Minibinder design against a bacterial glutathione synthetase ATP-binding domain-containing protein

This site mixes oily and charged chemistry. A helical face of leucines and valines lies next to an aromatic patch, bordered by acidic and basic side chains and a loop asparagine. A binder has to cover the nonpolar surface without leaving the neighboring polar groups short of partners.

The target is a bacterial protein containing a prokaryotic glutathione synthetase ATP-binding domain: MLQEYLEAAQEGDVRVLMLGGEYLGAYQRRPSPDDIRANIQAGATAHAVTLSDEQHQLLRKIGPQLMADGLHFVGLDLIGNKLLEVNVLNPGGITNINRLNRKKLEKKVLDYVERLVAERHAKHSELELRLSRLAELRQHLDGAH

The starting design is a 65-residue helical minibinder: MTLREFILELFKIGLSFPFMILIFEADKNKDGILTKKEIAEFPKKFKDNGNDEDYKIVKEWLEKQ

Predicted structure:
Amino acid sequence: MLQEYLEAAQEGDVRVLMLGGEYLGAYQRRPSPDDIRANIQAGATAHAVTLSDEQHQLLRKIGPQLMADGLHFVGLDLIGNKLLEVNVLNPGGITNINRLNRKKLEKKVLDYVERLVAERHAKHSELELRLSRLAELRQHLDGAH
Amino acid sequence: MTLREFILELFKIGLSFPFMILIFEADKNKDGILTKKEIAEFPKKFKDNGNDEDYKIVKEWLEKQ
């Protein structure tokens, strides 16, 4: 247990981005010789990574919980098959993932936001229509008196 | 510039996901096009609904334009 954790920590951690409860991308942070912590500010390096089947299984368990909590875009920090941290406000890493994997993931994030807002507007317009119809019915009833 | 281009540029420099939603929701006429004047008014519009870092990001972007 402790030895397995120490061995995984020597390889650093994996930053995973989740969007809409689904895997978006990931990269690995490896510690510098001077600092065992996987922190880019302390000289850690960023590397491409392929997640294991066990790691993908972990994400599939986490995804529905994120959506139940309304967390549409988050960063997860993994060591091996264990979740260390969830970053919810402004998770970093998209630039590293884009560079290492030759992608433009920010477009996917923006497309998701546009869809989410469009869905909210559709629900709001439906509610406004229902409220307007109720107001018209009430006015007819009051005017008949 | 378009609303999508504006948000994309701010997202690249750290704009939060919740604030992106707020900006998209603020486009009431749905034309998807912003002037510099409209962009300059966003910090005032969202003062009570965003965080301080998002406001700093918008202000810094405006100063570079």

All structures and binding outcomes here are computed, not measured. Each mutant is compared with the baseline, the best design up to that point. Edits are always in the binder, and residues numbered above 65 are always the target's.

Mutant 1. When lysine in place of Arg4 and tryptophan in place of both Phe24 and Glu25 are modeled, the complex is greatly destabilized. In the baseline, Arg4 on helix 1 forms salt bridges with the target's Asp111 and Glu114. On helix 2, Phe24 covers Leu110, Val113, Glu114 and Val117, and Glu25 pairs with Arg120. The mutant cannot be placed reliably, so crowding by the tryptophans and loss of charge pairing are only possible explanations.

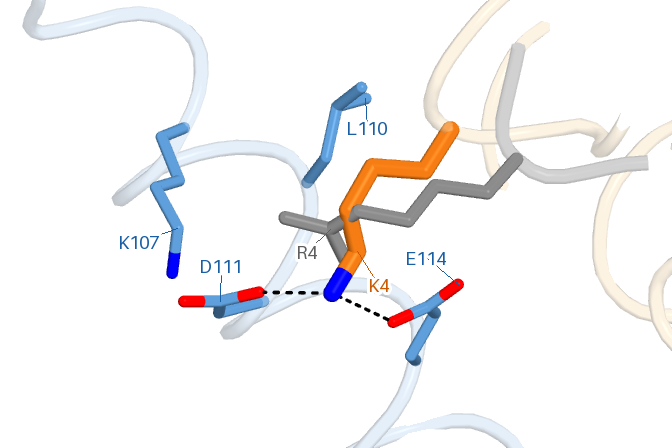
Lysine in place of Arg4 near Lys107, Leu110, Asp111 and Glu114, with the old side chain gray, the new one orange and target residues blue. Here and below, any dashes link polar atoms that lie close in one sampled model; the text follows the consensus of the predictions, so the two can differ.

Mutant 2. Valine in place of Ile7, set into the baseline, shifts predicted binding favorably. Both side chains rest against the target's Leu110, so a smaller branched hydrocarbon seems sufficient here. Neighboring Leu8 loses its Leu110 contact, and the contacts do not explain the gain. Val7 is carried forward.

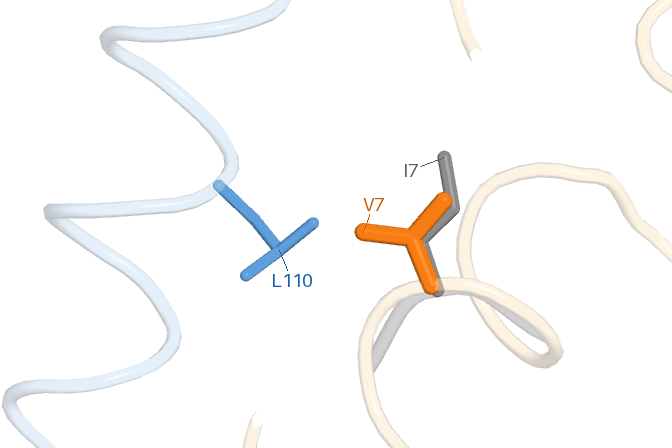
Valine in place of Ile7, beside Leu110.

Mutant 3. A binder with alanine in place of Phe11, arginine in place of Ser16, histidine in place of Phe24 and tyrosine in place of Glu25 is a far weaker predicted hit. No dependable binding geometry emerges. Alanine cannot fill the space Phe11 occupies among the target's Phe73, Ile94, Glu106 and Val109, histidine is more polar than Phe24, and tyrosine lacks the charge that pairs with Arg120. Ser16 only grazes Leu89 and Asn90. Any of the four edits could contribute.

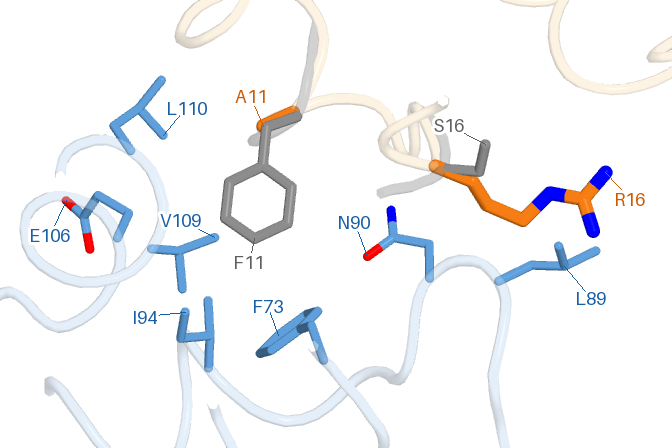
Alanine in place of Phe11 and arginine in place of Ser16, overlaid on the earlier pose near Phe73, Leu89, Asn90 and Ile94.

Mutant 4. Valine in place of Ile21 together with tyrosine in place of Phe24 is expected to strengthen binding. Tyr24 gives up Leu110 but keeps its ring against Val113, Glu114 and Val117, and adds a hydrogen bond to Glu114. Val21 makes only glancing contacts, while the binder's Phe17 takes over packing against Leu116 and Arg4 gains a hydrogen bond to the Lys107 backbone. Tyrosine plausibly suits this boundary between oily and acidic surface, though the two edits are not separated. Both are kept.

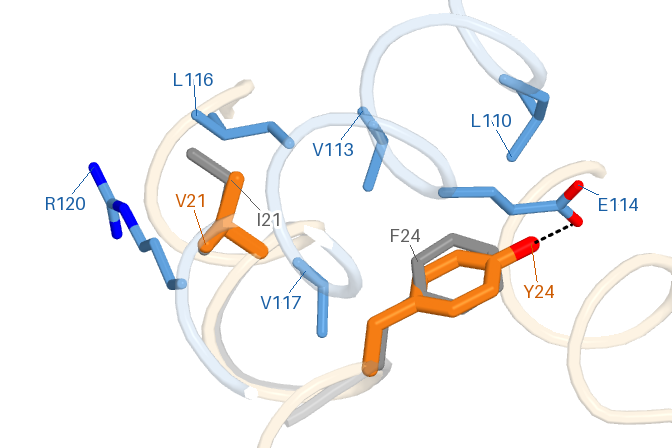
Tyrosine in place of Phe24 and valine in place of Ile21, with Val113, Glu114, Leu116 and Val117.

Mutant 5. If the binder takes aspartate in place of Tyr24, its complex is predicted to form less readily. The pose changes and Asp24 has no lasting contact with the target. A short carboxylate probably fails to cover the two valines and is repelled by Glu114. Tyr24 stays.

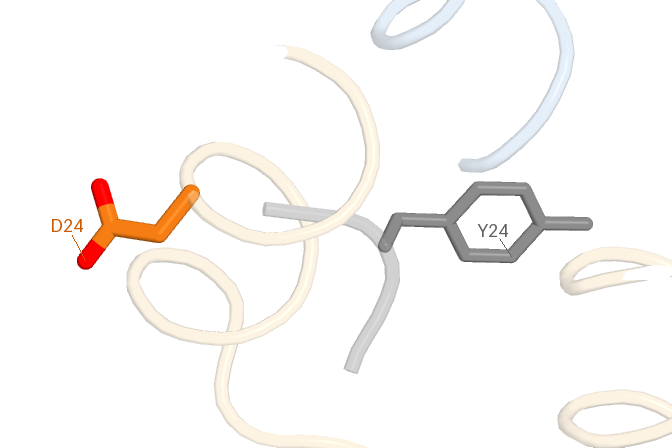
Aspartate in place of Tyr24, with the old binder overlaid on the new pose.

Mutant 6. The modeled interface with isoleucine in place of Arg4, tyrosine in place of Leu8, methionine in place of Leu15 and phenylalanine in place of Lys30 is far less stable. Ile4 loses both salt bridges and the Lys107 backbone bond, and Tyr24 loses its bond to Glu114. Tyr8 keeps leucine's partners, Met15 still only brushes Asn90, and Phe30 settles against His121. The lost polar network is the likeliest cause, although no edit is isolated.

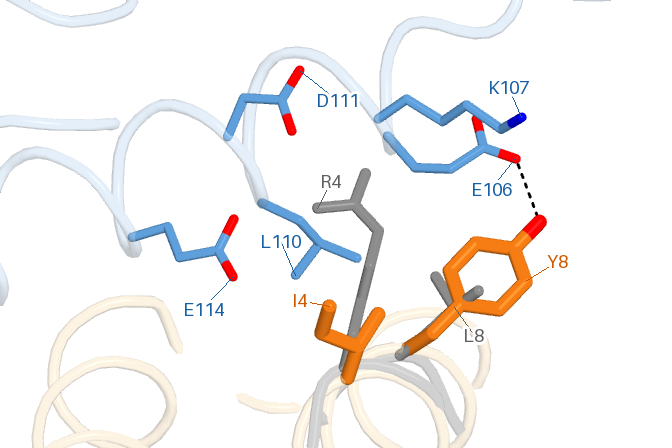
Isoleucine in place of Arg4 and tyrosine in place of Leu8, with Glu106, Lys107, Leu110, Asp111 and Glu114.

Mutant 7. Modeling threonine in place of Val7, tyrosine in place of Phe17 and methionine in place of both Tyr24 and Lys30 greatly destabilizes the complex. The binder shifts pose. Phe17 nests among the target's His72, Phe73, Val109, Tyr112, Val113 and Leu116, whereas Tyr17 merely skims Pro91, perhaps because its hydroxyl fits that pocket poorly. Thr7 retains Leu110 and both methionines find packing partners, but the hydrogen bond from position 24 to Glu114 is gone.

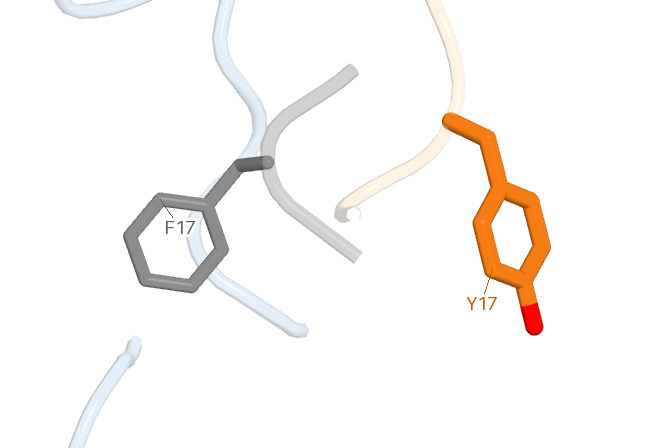
Tyrosine in place of Phe17, with the old binder overlaid on the new pose.

Mutant 8. Proline in place of Arg4, lysine in place of Leu8 and leucine in place of Phe17 together shift predicted binding unfavorably. Pro4 cannot pair with the target's acids, and Leu17 reaches only His72, Phe73 and Val113. Lys8 still lies against Glu106 and Leu110. A new salt bridge from the binder's Lys12 to Glu106 and closer packing by Val21 apparently do not compensate.

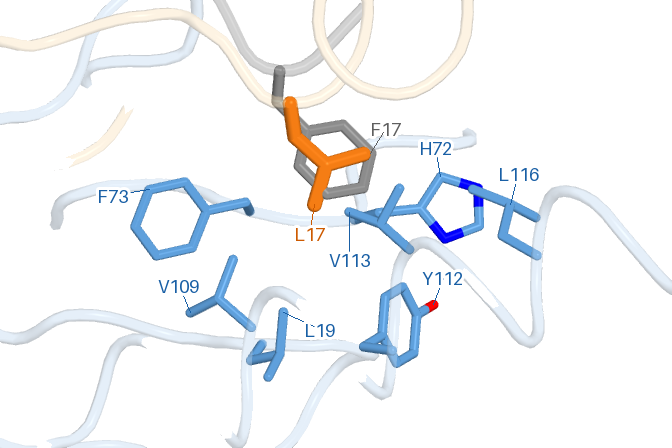
Leucine in place of Phe17, among the target's His72, Phe73, Val109, Tyr112, Val113 and Leu116.

Mutant 9. With lysine in place of Arg4, leucine in place of Phe19, isoleucine in place of Val21 and phenylalanine in place of Tyr24, the binder is a much weaker predicted hit. Lys4 keeps both salt bridges but loses Leu110 and the Lys107 backbone bond, so charge alone does not reproduce arginine's contacts. The edits at 21 and 24 undo mutant 4, removing the hydrogen bond to Glu114 and returning Leu116 from Phe17 to Ile21. Position 19 stays off the interface. The loss may reflect several of these changes.

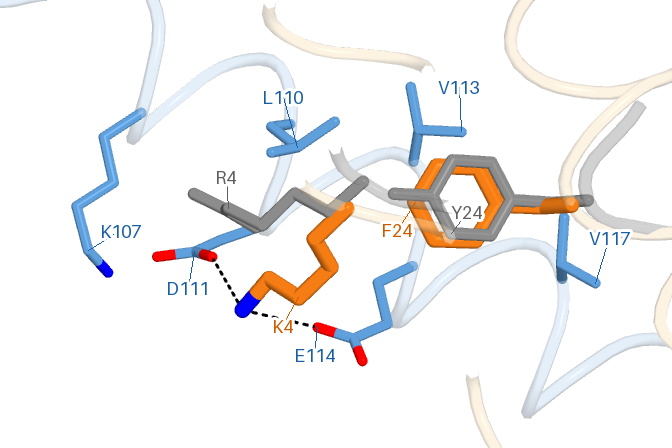
Phenylalanine in place of Tyr24 and lysine in place of Arg4, with Lys107, Leu110, Asp111 and Glu114.

Mutant 10. Glutamine in place of Tyr24 is expected to weaken binding. Gln24 still touches Val113 and Val117 but no longer engages Glu114, and Arg4 loses its backbone hydrogen bond. Hydrogen-bonding capacity alone seems insufficient; tyrosine's rigid ring probably covers the valines while positioning its hydroxyl.

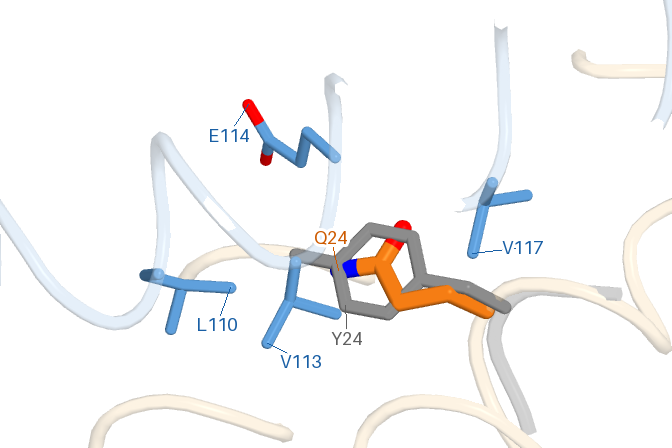
Glutamine in place of Tyr24, with Leu110, Val113, Glu114 and Val117.

Mutant 11. If the binder takes glutamate in place of Leu8, leucine in place of Ile13 and alanine in place of Phe19, the complex is predicted to form more readily. Glu8 keeps its packing against Glu106 and Leu110, despite bringing two negative charges together. The binder's Lys12 forms a salt bridge with Glu106, which may ease that repulsion, and Asp54 gains a hydrogen bond to Asn90, while Phe17 loses Val109. Positions 13 and 19 have no stable target contacts, and the source of the gain is unclear. All three edits are carried forward.

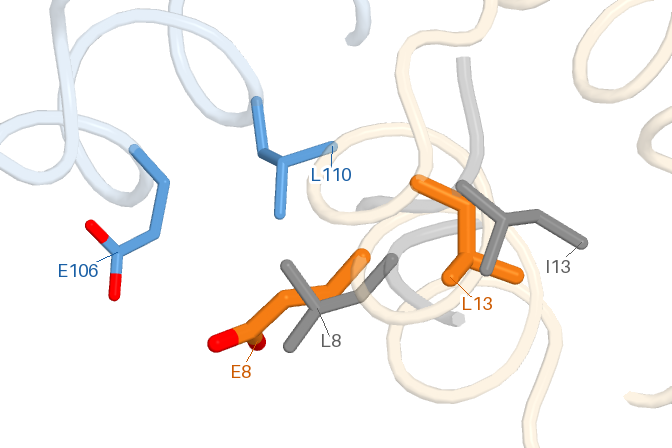
Glutamate in place of Leu8 and leucine in place of Ile13, with Glu106 and Leu110.

Mutant 12. The modeled interface with glutamine in place of Leu22, glutamate in place of Asp48, lysine in place of Glu53 and alanine in place of Val58 is more stable. Only position 53, on helix 4, contacts the target, lying against Asn90 before and after. The binder's Asn51 gains a hydrogen bond to Asn90, so the edits may act indirectly by settling the nearby loop. All four enter the baseline.

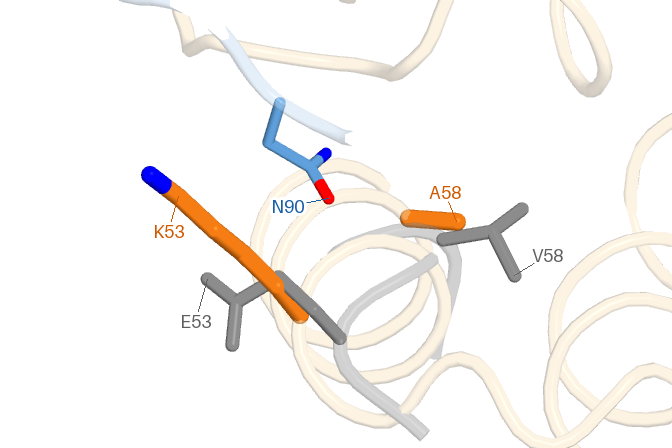
Lysine in place of Glu53 and alanine in place of Val58, with Asn90.

Mutant 13. When isoleucine in place of Glu8 is modeled, the complex is essentially unaffected. The repulsion from Glu106 disappears along with the packing against it, while the Leu110 contact remains. Arg4 loses Leu110 and its backbone bond, and Tyr24 picks up Leu110. These changes may offset one another, and Glu8 stays.

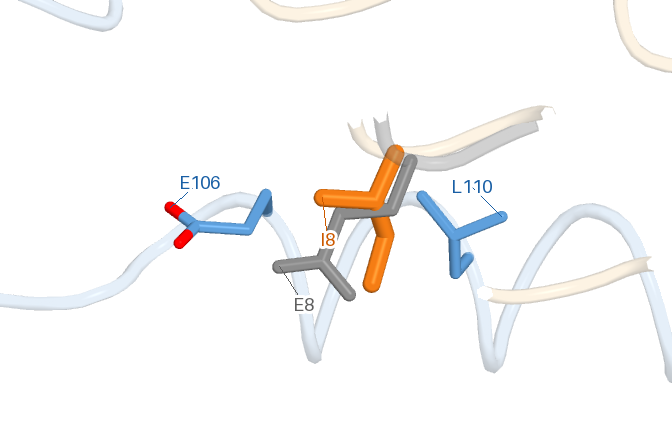
Isoleucine in place of Glu8, with Glu106 and Leu110.

Mutant 14. Aspartate in place of Glu60 leaves predicted binding about where it is. This helix 4 position keeps its charge and has no regular target contact in either form. The edit is not kept.

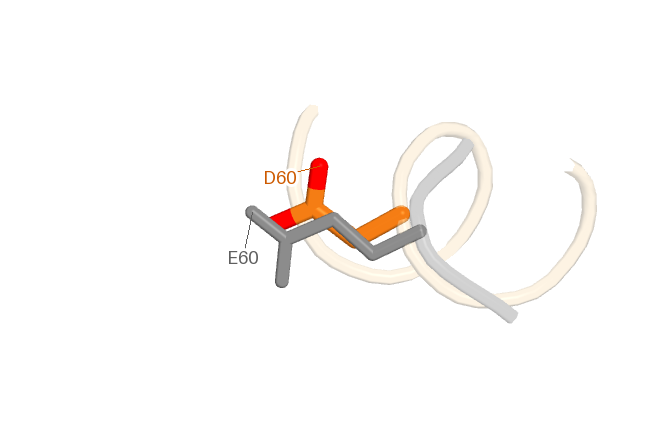
Aspartate in place of Glu60, with no target residue close enough to draw.

Mutant 15. A binder with glutamine in place of Lys12 is a comparable predicted hit. A hydrogen bond replaces the salt bridge and packing with Glu106, suggesting that a neutral polar partner serves about as well. The baseline retains Lys12.

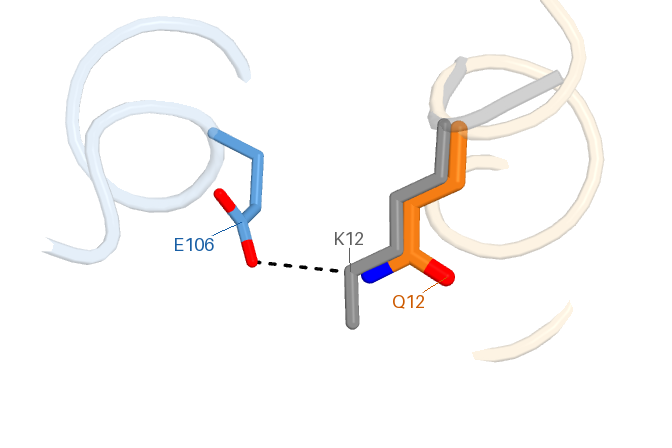
Glutamine in place of Lys12, beside Glu106.

Mutant 16. Isoleucine in place of both Glu8 and Met20 is expected to weaken binding. Ile8 lies against Glu106 and Leu110. Met20 spans Val109 and Val113, but Ile20 reaches only Val113, although Phe17 regains Val109. Since Ile8 alone is neutral, the loss points to position 20, where methionine's longer, flexible chain probably fits better.

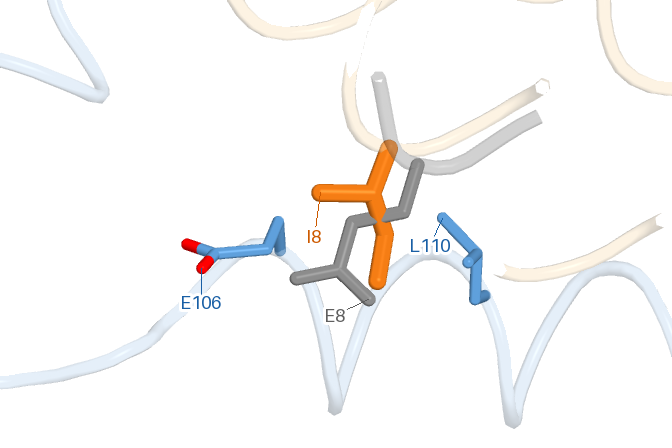
Isoleucine in place of Glu8, with Glu106 and Leu110.

Mutant 17. If the binder takes tyrosine in place of Phe11, phenylalanine in place of Tyr24 and glycine in place of Lys53, the complex is predicted to form less readily. Tyr11 loses Val109, as does Met20, and Phe24 cannot hydrogen-bond to Glu114. Gly53 leaves Asn90, and the bonds from Asn51 and Asp54 to that residue vanish too, possibly because glycine loosens helix 4. With three regions disturbed, no single edit can be blamed.

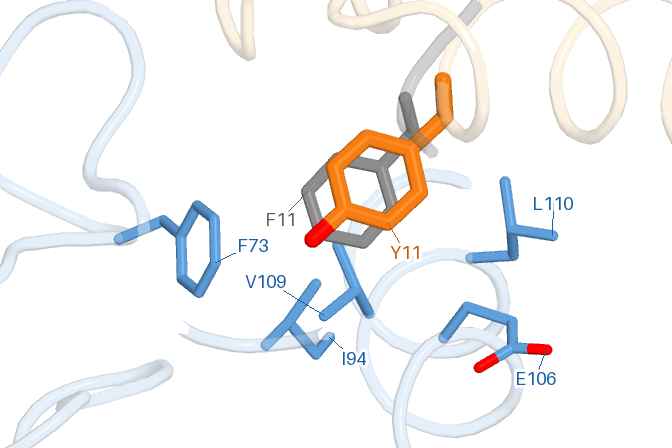
Tyrosine in place of Phe11, with Phe73, Ile94, Glu106, Val109 and Leu110.

The best design is mutant 12, which carries the edits of mutants 2, 4 and 11 as well as its own. It is predicted to bind far better than the start, with a confidently modeled interface: MTLREFVEELFKLGLSFPAMVQIYEADKNKDGILTKKEIAEFPKKFKENGNDKDYKIAKEWLEKQ

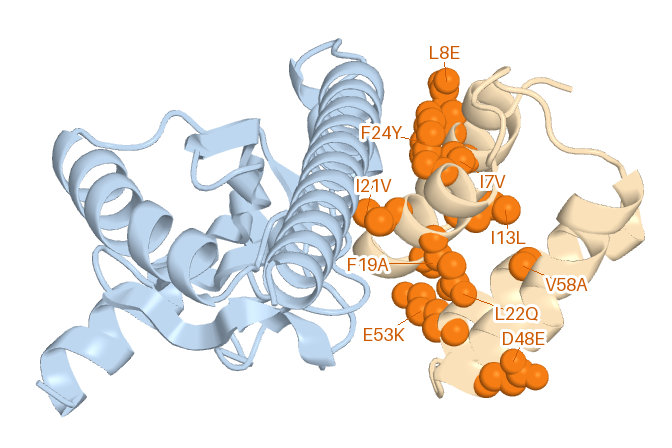
The final complex, with the target pale blue, the binder pale orange and side chains that differ from the start as orange spheres.

For this target, the predictions favor a nonpolar core with well-matched polar edges. The binder's Phe11 and Phe17 cover the patch around the target's Phe73, Met20 spans Val109 and Val113, and a small hydrophobic Val7 meets Leu110. Tyrosine at 24 combines a ring over Val113 and Val117 with a hydrogen bond to Glu114. At the edges, Arg4 pairs with Asp111 and Glu114, Glu25 pairs with Arg120, and lysine or glutamine at 12 partners Glu106. The binder's Gly14 backbone, Asn51, Lys53 and Asp54 gather around Asn90. Position 8 accepts either glutamate or isoleucine.

The predictions most clearly disfavor aspartate or glutamine at 24, and probably isoleucine at 20. Replacing Arg4, Phe11, Phe17 or Glu25 is also best avoided, though that evidence comes only from mutants with several edits.